Redesigning a nanobody against a thioredoxin domain-containing protein

The target is a thioredoxin domain-containing protein from a Marinimicrobia bacterium: MFSLRKEFSTVFFVASILSAQFGELPPIKFDLTNGERIKFEDLSKKELVLIDYWALWCAPCLNKMSHLDRFQKEFASKGLKIISVNIDSERSISKVKSYIRSKGYSMLIAFDSSKENFRLVNGISIPYTILVNTEGKILYRHSGYVPGDEDILRKKIEIALNIPSGNS

The starting nanobody, numbered sequentially rather than by an antibody scheme: QVQLQESGGGLVQPGGSLRLSCAASGSISKIFLVGWYRQAPGKQREPVAISLDEDDLDYAEPVKGRFTISRDNAQNKVYLQMNSLKPEDTAVYYCWLLTLDSDKISWGQGTQVTVSS

Predicted complex (target, then binder):
């Protein structure tokens, strides 16, 4: 026989409001490779959003991209949308497009040649990853990449999508 | 699989020059990107220079105007000419490359550069 007891804590309403303010992204826009421009908030209302900032000169970024492609394929039907935002200079856009075309990545690719988008999200160095839920809350923010970090990111995604972690 | 070996490091006085070389061997398909990273003691690896293609070169701000990356595609070698060296340039220098048929970056073992009076 199970006893149900609910413990209520109302003492932290003020702290919760302050935490929500620090946990939100400013309004940002994505210039997609197809020329379309979309707003972050239009995506985040519908799906869990992972934002990745990368450049061709960033070797660890390139290692990470294949893992992001795998996650987009695996979790797309479960409500994940990945946007990889390129910060190479404008003169490199054709080389970036050639790279993306060669790899055939399944996630959205956007350009941020001016780095305005990157600065708005307090980007300092790449690789840079932000995971945001449908309530607009930042669930994960990380700079850098070493092999194995994708396992941490996968667990964050699974938790956010309410998927049990498997030993596969 | 590609193996990379750097050479040309050493001790040099401030204001001096060094030329680093990176020899690529093994099963080398089309090289898409080549570049140089460096790692100073107690710091993370940082980018130095990249060759996106023969005429599309880019450099980290601290080395711009002092360092030049180049390639010799016939010999599968990559070079880094380092001029006007400063103590801040002291690091292990690594070459790296990517081919389009691989998801894995190839790294060299590194060569030490020390700039000290």
């Amino acid at each position: 026989m199970f006893s149900l007891r609910k413990e209520f804590s109302t003492v932290f309403f003020v702290a919760s409001i302050l935490s929500a303010q620090f946990g939100e992204l400013p309004p940002i826009k994505f210039d997609l490779t197809n020329g379309e421009r979309i707003k972050f908030e239009d995506l985040s209302k519908k799906e869990l959003v992972l934002i990745d900032y990368w450049a061709l000169w960033c070797a660890p970024c390139l290692n990470k991209m294949s893992h992001l492609d795998r996650f987009q394929k695996e979790f797309a039907s479960k409500g994940l949308k990945i946007i990889s935002v390129n910060i190479d200079s404008e003169r490199s856009i054709s080389k970036v497009k050639s790279y993306i075309r060669s790899k055939g990545y399944s996630m959205l690719i956007a350009f941020d040649s001016s780095k305005e988008n990157f600065r708005l999200v307090n980007g300092i160095s790449i690789p840079y990853t932000i995971l945001v839920n449908t309530e607009g809350k930042i669930l994960y923010r990380h700079s850098g990449y070493v092999p194995g970090d994708e396992d941490i990111l996968r667990k964050k995604i699974e938790i956010a999508l309410n998927i049990p972690s498997g030993n596969s | 699989q590609v193996q990379l070996q750097e050479s040309g490091g050493g001790l040099v006085q401030p204001g001096g020059s060094l030329r680093l070389s990176c020899a690529a061997s093994g099963s080398i398909s089309k090289i898409f990107l080549v570049g140089w990273y460096r790692q100073a003691p107690g710091k993370q690896r940082e980018p130095v220079a990249i060759s996106l293609d023969e005429d599309d070169l880019d450099y980290a701000e601290p080395v711009k105007g002092r360092f030049t990356i180049s390639r010799d595609n016939a010999q599968n070698k990559v070079y880094l000419q380092m001029n006007s060296l400063k103590p801040e340039d002291t690091a292990v220098y690594y070459c790296w490359l990517l081919t389009l048929d691989s998801d894995k970056i190839s790294w060299g073992q590194g060569t030490q550069v020390t700039v000290s009076s």

Every structure and binding effect described here is a prediction, and nothing has been measured.

What happens in round 1, when Leu57Ile rearranges a side chain in the binder's CDR2 loop?

Result: The variant ranks lower than the starting design, which stays in place. Leu57 hydrogen-bonds through its backbone to target Arg91, whereas Ile57 only grazes that residue. Isoleucine branches close to the main chain, which may make the bonding geometry harder to hold.

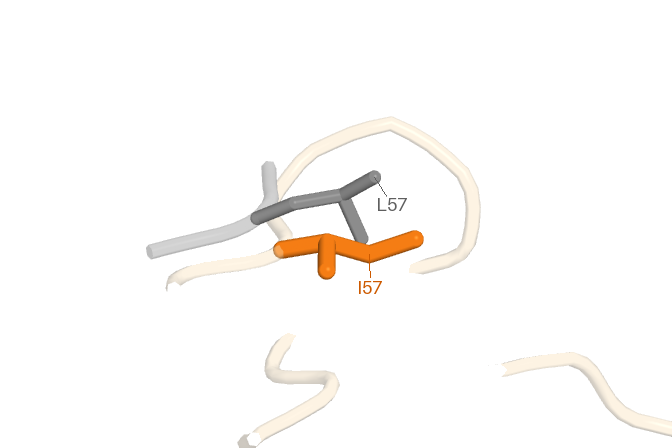
Leu57Ile is shown with the old side chain gray and the new one orange; target residues, blue in other close-ups, are too distant to be drawn. Here and below, any dashes link polar atoms that lie close in one sampled model; the discussion ignores those that don't recur across predictions.

Round 2 combines Phe32Glu in CDR1 with Thr99Gly and Ile105Val in CDR3. How does the trio fare?

Result: It outperforms the start in silico and becomes the best design so far. Phe32 rested against target Lys95 and Tyr99. Glu32 keeps the tyrosine contact and adds a hydrogen bond to target Ser102 and a salt bridge to target Lys103, matching a negative charge to a positive one. Gly99, like the threonine before it, hardly reaches Lys103.

Val105 still sits against target Ala59 and Leu62, and now meets target Asn63 with both packing and a backbone hydrogen bond. Elsewhere, binder Leu33 gains contact with target Tyr99, while binder Leu100 stops packing against target Ser102. The new polar contacts plausibly help, but this round cannot divide the credit.

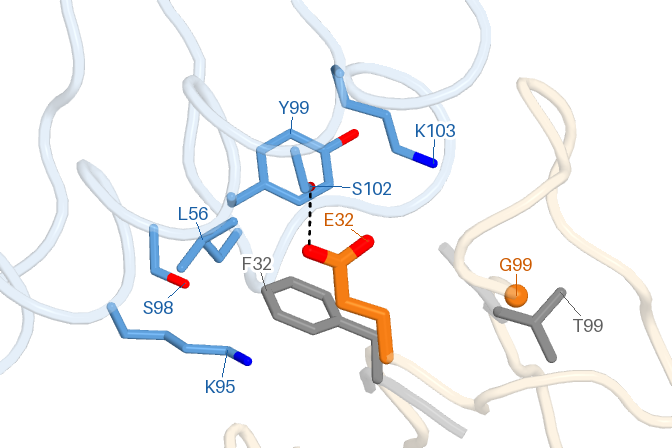
Phe32Glu and Thr99Gly are shown near target Lys95, Tyr99, Ser102 and Lys103.

Round 3 returns to CDR2 with Leu57Ser. What does a small polar residue do here?

Result: The design ranks higher, and Ser57 is carried forward. The backbone hydrogen bond to target Arg91 survives, and binder Ile50 gains packing against target Leu56. Since position 57 works through its main chain, a smaller side chain may let the loop settle without sacrificing a contact.

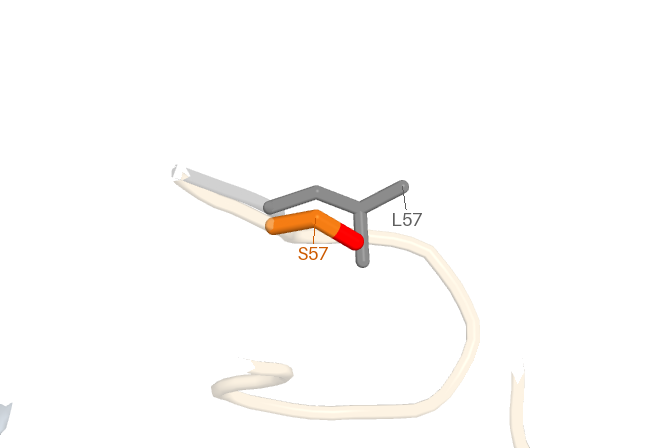
Leu57Ser is shown with no target residue close enough to draw.

In round 4, how do Leu33Ile in CDR1 and Trp96Tyr and Leu98Arg in CDR3 act together?

Result: They underperform the best design so far by a wide margin in silico and are dropped. The original residues make hydrophobic contacts: Leu33 with target Leu56 and Tyr99, Trp96 with target Ala59 and Leu62, and Leu98 with target Tyr99. The variant cannot be placed reliably on the target, so its contacts are unknown. Reshaping this greasy patch while adding a charge may be too disruptive.

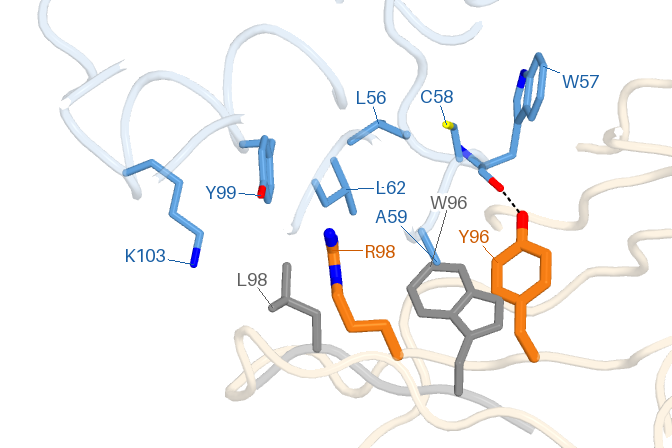
Leu98Arg and Trp96Tyr appear with target residues including Trp57, Ala59, Leu62 and Tyr99.

What follows when Asp56Asn removes a negative charge from CDR2 in round 5?

Result: The ranking hardly moves, and Asp56 stays. Its salt bridge to target Arg91 disappears, leaving Asn56 without a lasting contact, and the bridge from binder Glu32 to target Lys103 goes too. These losses do not explain the tie, though salt bridges exposed to water often contribute little.

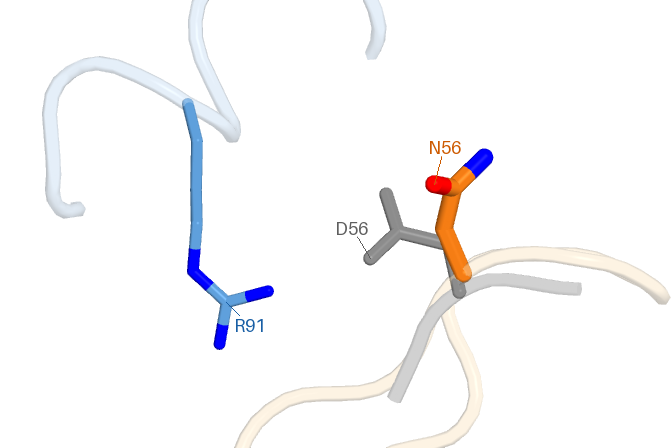
Asp56Asn is shown beside target Arg91.

Round 6 lengthens a nearby CDR2 side chain with Asp58Glu. Does the extra carbon matter?

Result: This variant is about level with the best design so far and is not adopted. Asp58 forms a salt bridge with target Arg91. Glu58 instead hydrogen-bonds to target Ser89 and Ser92 and approaches the like charge of target Asp88, so gains and costs may cancel.

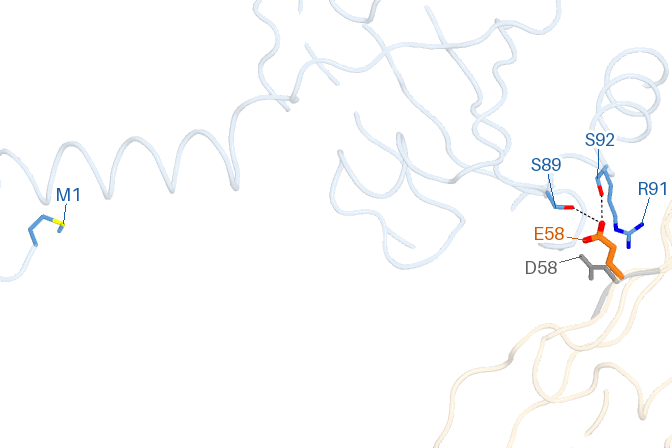
Asp58Glu is shown with target Ser89, Arg91 and Ser92.

How does the binder's CDR3 respond to Ser102Gln in round 7?

Result: There is no appreciable change in rank, so serine remains. Both residues use their backbone to hydrogen-bond to target Lys103, which may be why the swap matters little. Binder Glu32 again loses its salt bridge to that lysine without an evident penalty.

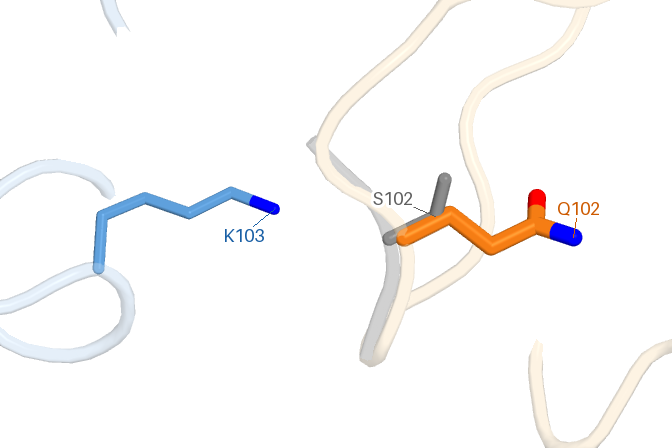
Binder mutation Ser102Gln appears next to target Lys103.

Round 8 tries Leu33Ile alone. What does this CDR1 mutation do by itself?

Result: It underperforms in silico, and Leu33 is retained. Leucine touches both Leu56 and Tyr99 on the target, but isoleucine keeps only the tyrosine. The backbone hydrogen bond from binder Ser57 to target Arg91 is also lost. Shape seems to matter here, since the two side chains are equal in size and similarly hydrophobic.

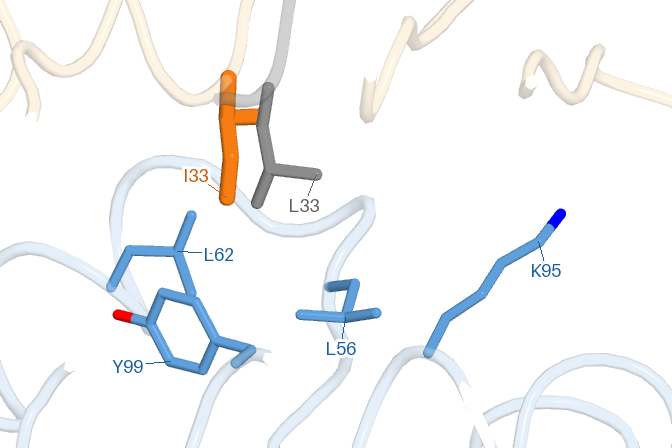
Leu33Ile is shown among target Leu56, Leu62, Lys95 and Tyr99.

What does Leu52Pro do to CDR2 in round 9?

Result: The design ranks far lower and is set aside. Leu52 lies against target Leu56 and Lys95, while Pro52 meets only the lysine, which binder Asp53 now touches as well. Proline has less reach and restricts the backbone, and either could account for the drop.

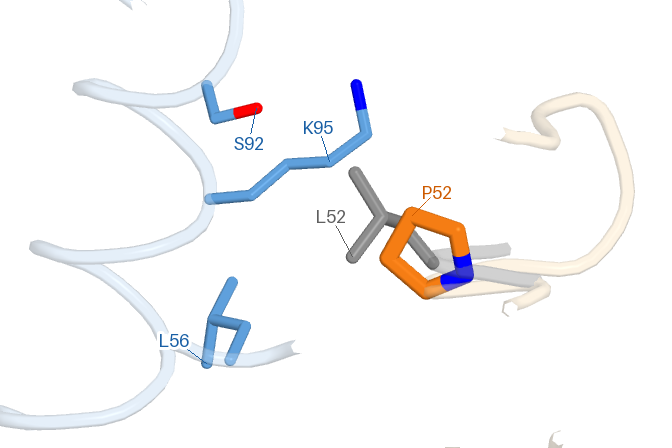
Leu52Pro is shown with target Leu56, Ser92 and Lys95.

Round 10 puts a neutral residue into CDR3 with Asp103Thr. How does it compare?

Result: Thr103 outperforms aspartate in silico and joins the best design so far. It keeps the contact with target Ser66 and adds target Tyr105, whose ring may suit threonine's methyl group. Binder Gly99 gains a backbone hydrogen bond to target Lys103, and binder Lys104 gains hydrogen bonds to target Ser66 and the backbone of target Asn63. Together these apparently outweigh the packing that binder Glu32 and Leu33 lose against target Tyr99.

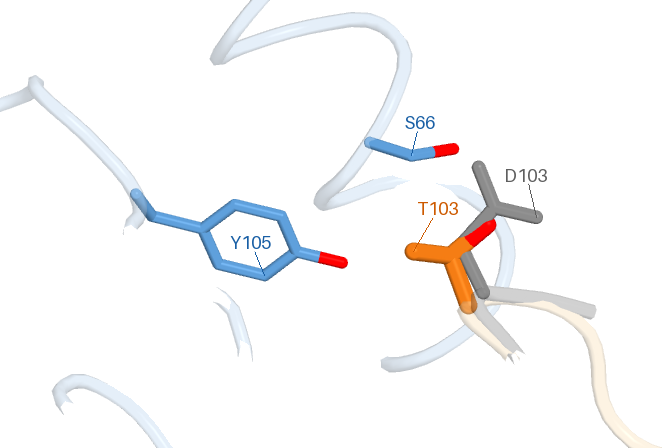
Asp103Thr appears with target Ser66 and Tyr105.

In round 11, what comes of a more flexible CDR3 side chain, Leu100Met?

Result: The two designs rank about equally, and Leu100 stays. Methionine preserves leucine's backbone hydrogen bond to target Lys103, and its side chain adds no firm contact.

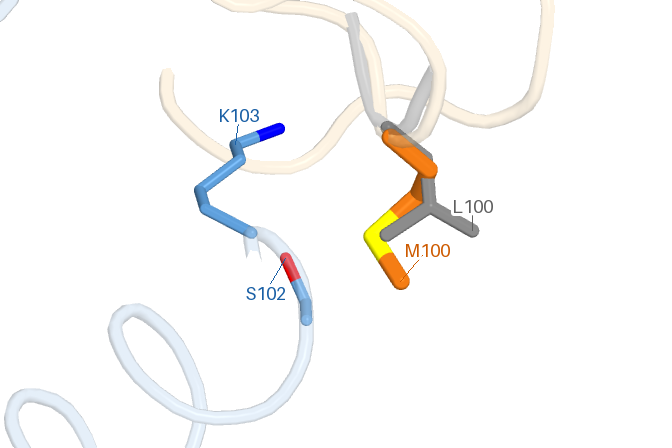
Leu100Met is shown near target Ser102 and Lys103.

Round 12 changes all three CDRs with Leu33Ile, Ile50Phe and Trp96Phe. How do these hydrophobic swaps fare?

Result: The combination ranks far below the best design so far and is discarded. Beforehand, Ile50 packs against target Leu56 and Trp57, Trp96 covers target Ala59 and Leu62, and Leu33 makes only glancing contacts. Afterward, no dependable binding arrangement is predicted. Hydrophobic character alone seems insufficient on this surface, although no single mutation can be blamed.

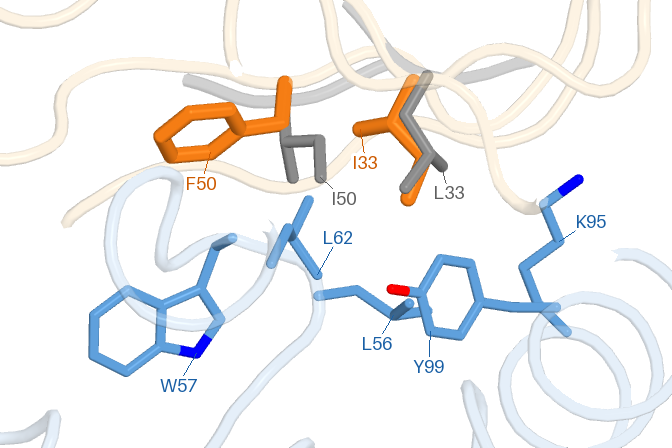
Leu33Ile and Ile50Phe are overlaid on the earlier design's pose, near target Leu56, Trp57, Leu62, Lys95 and Tyr99.

What if CDR2 keeps its charge on a longer side chain, as with Asp56Glu in round 13?

Result: It is effectively a tie, so Asp56 remains. The salt bridge to target Arg91 dwindles to a faint touch. As with asparagine at this position, losing the bridge has little predicted effect.

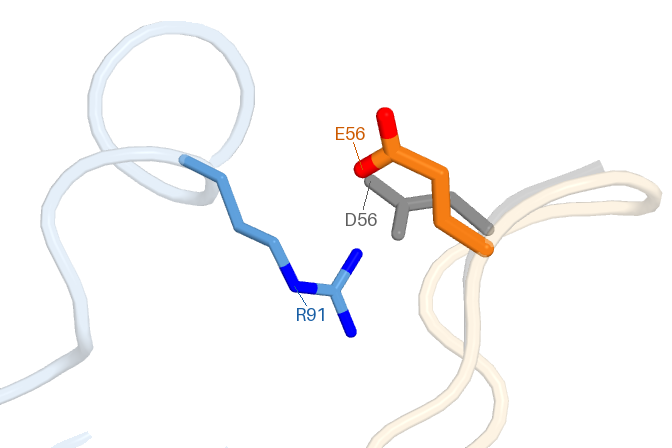
Asp56Glu is shown beside target Arg91.

Round 14 joins Ser57Phe in CDR2 to Gly99Gln and Ser102Ile in CDR3. What do three larger side chains do?

Result: The variant underperforms heavily in silico and is not kept. Three backbone hydrogen bonds vanish, from binder Ser57 to target Arg91 and from binder Gly99 and Ser102 to target Lys103, and none of the replacements holds a stable contact.

The binder shifts, bringing its Asp56, Trp96 and Leu100 against target Arg91, Trp57 and Leu56, respectively. Meanwhile, binder Glu32 loses both polar contacts, and framework Tyr37 stops packing against target Ala59. The added bulk may keep the loops from presenting their backbones, though the individual effects cannot be separated.

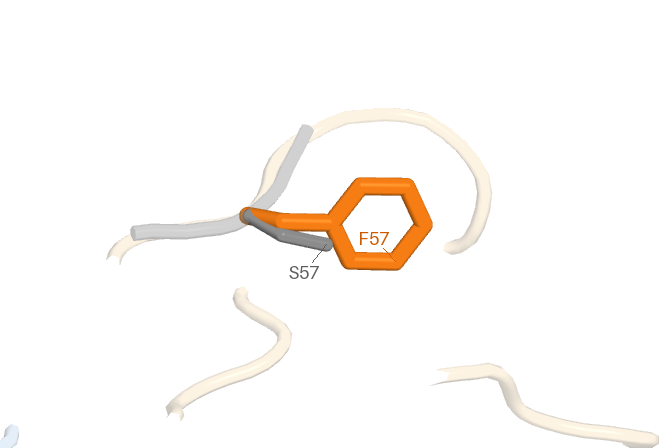
Ser57Phe is shown with the old binder overlaid on the new pose and no target residue close enough to draw.

How does an aromatic ring in CDR3, Leu100Tyr, fare in round 15?

Result: The rank is essentially unchanged, and leucine is kept. Tyrosine makes the same backbone hydrogen bond to target Lys103 as leucine and methionine, suggesting that the main chain does the work here.

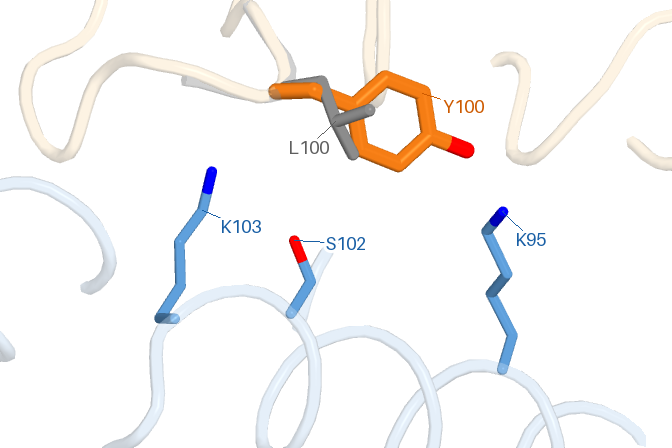
Leu100Tyr appears with target Lys95, Ser102 and Lys103.

Round 16 combines Leu52Ile in CDR2 with the reversion Thr103Asp and with Val105Gln in CDR3. Where does that leave the design?

Result: It ranks much lower, and none of the three is retained. Ile52 keeps the backbone hydrogen bond to target Lys95 but loses leucine's packing against that residue and target Leu56. Asp103 exchanges target Ser66 and Tyr105 for packing and a salt bridge with target Lys103. Gln105 still touches target Ala59 and Leu62, and hydrogen-bonds to target Asn63 and the Ala59 backbone.

The binder also moves, and its Asp56, Trp96 and Leu98 gain packing. However, its Glu32 loses both polar contacts and its Ile50 leaves target Leu56. Poorer coverage of that leucine is one possible cause among several.

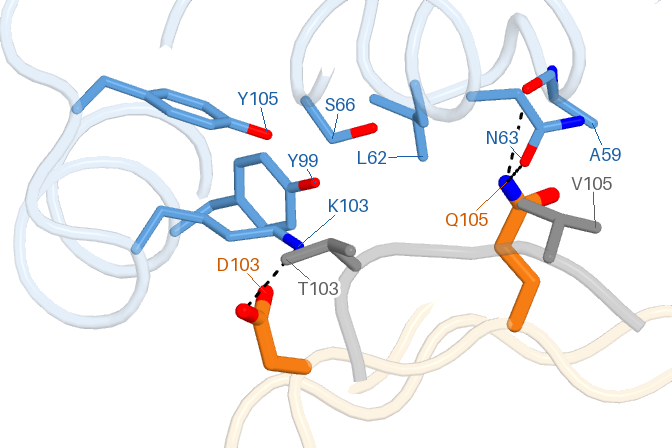
Val105Gln and Thr103Asp are shown with target residues including Ala59, Leu62, Asn63, Ser66 and Lys103.

What happens in round 17, when Glu32Leu makes CDR1 more hydrophobic?

Result: Leucine underperforms glutamate in silico, so Glu32 stays. Leu32 leans on target Tyr99, giving up the hydrogen bond to target Ser102 and the salt bridge to target Lys103. Binder Leu33 and Leu98 gain packing, and binder Asp53 pairs with target Lys95. Against that, hydrogen bonds from binder Leu52 to target Lys95 and binder Lys104 to target Asn63 disappear, as does binder Thr103's contact with target Tyr105. Glutamate may help align the wider interface.

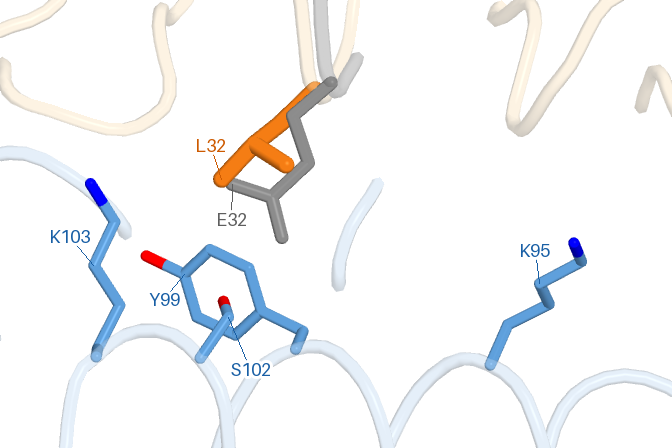
Glu32Leu is shown among target Lys95, Tyr99, Ser102 and Lys103.

The best design overall comes from round 10. It carries Phe32Glu, Leu57Ser, Thr99Gly, Asp103Thr and Ile105Val, ranks far higher than the start, and has a confidently predicted interface.

Its sequence is: QVQLQESGGGLVQPGGSLRLSCAASGSISKIELVGWYRQAPGKQREPVAISLDEDDSDYAEPVKGRFTISRDNAQNKVYLQMNSLKPEDTAVYYCWLLGLDSTKVSWGQGTQVTVSS

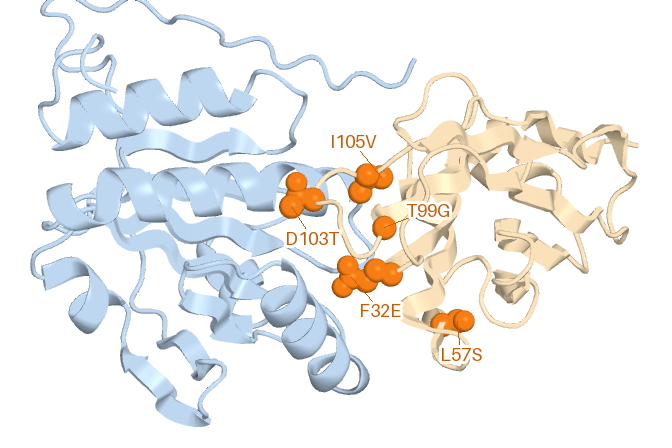
The whole final complex is shown with the target pale blue, the binder pale orange and the side chains that differ from the start as orange spheres.

Against this target, the predictions favor a closely fitted hydrophobic center. Binder Ile50 and Leu52 cover target Leu56, Trp96 and Val105 cover target Ala59 and Leu62, and Leu98 meets target Tyr99. Framework Tyr37, Pro47 and Trp107, never varied here, add contacts around target Trp57 and Ala59. Leucine is preferred over the alternatives tried at binder positions 33 and 52.

Around that center, they favor glutamate at binder position 32, facing target Ser102 and Lys103, and threonine at 103, facing target Ser66 and Tyr105, with binder Lys104 supplying hydrogen bonds next door. Backbone bonds engage target Arg91 from a small Ser57, and target Lys103 from binder Gly99, Leu100 and Ser102. Binder positions 56, 58, 100 and 102 tolerate the single mutations tried. The predictions argue against isoleucine at 33 or 57, proline at 52 and leucine at 32, and against combinations that reshape the hydrophobic center or enlarge the small residues whose backbones meet the target.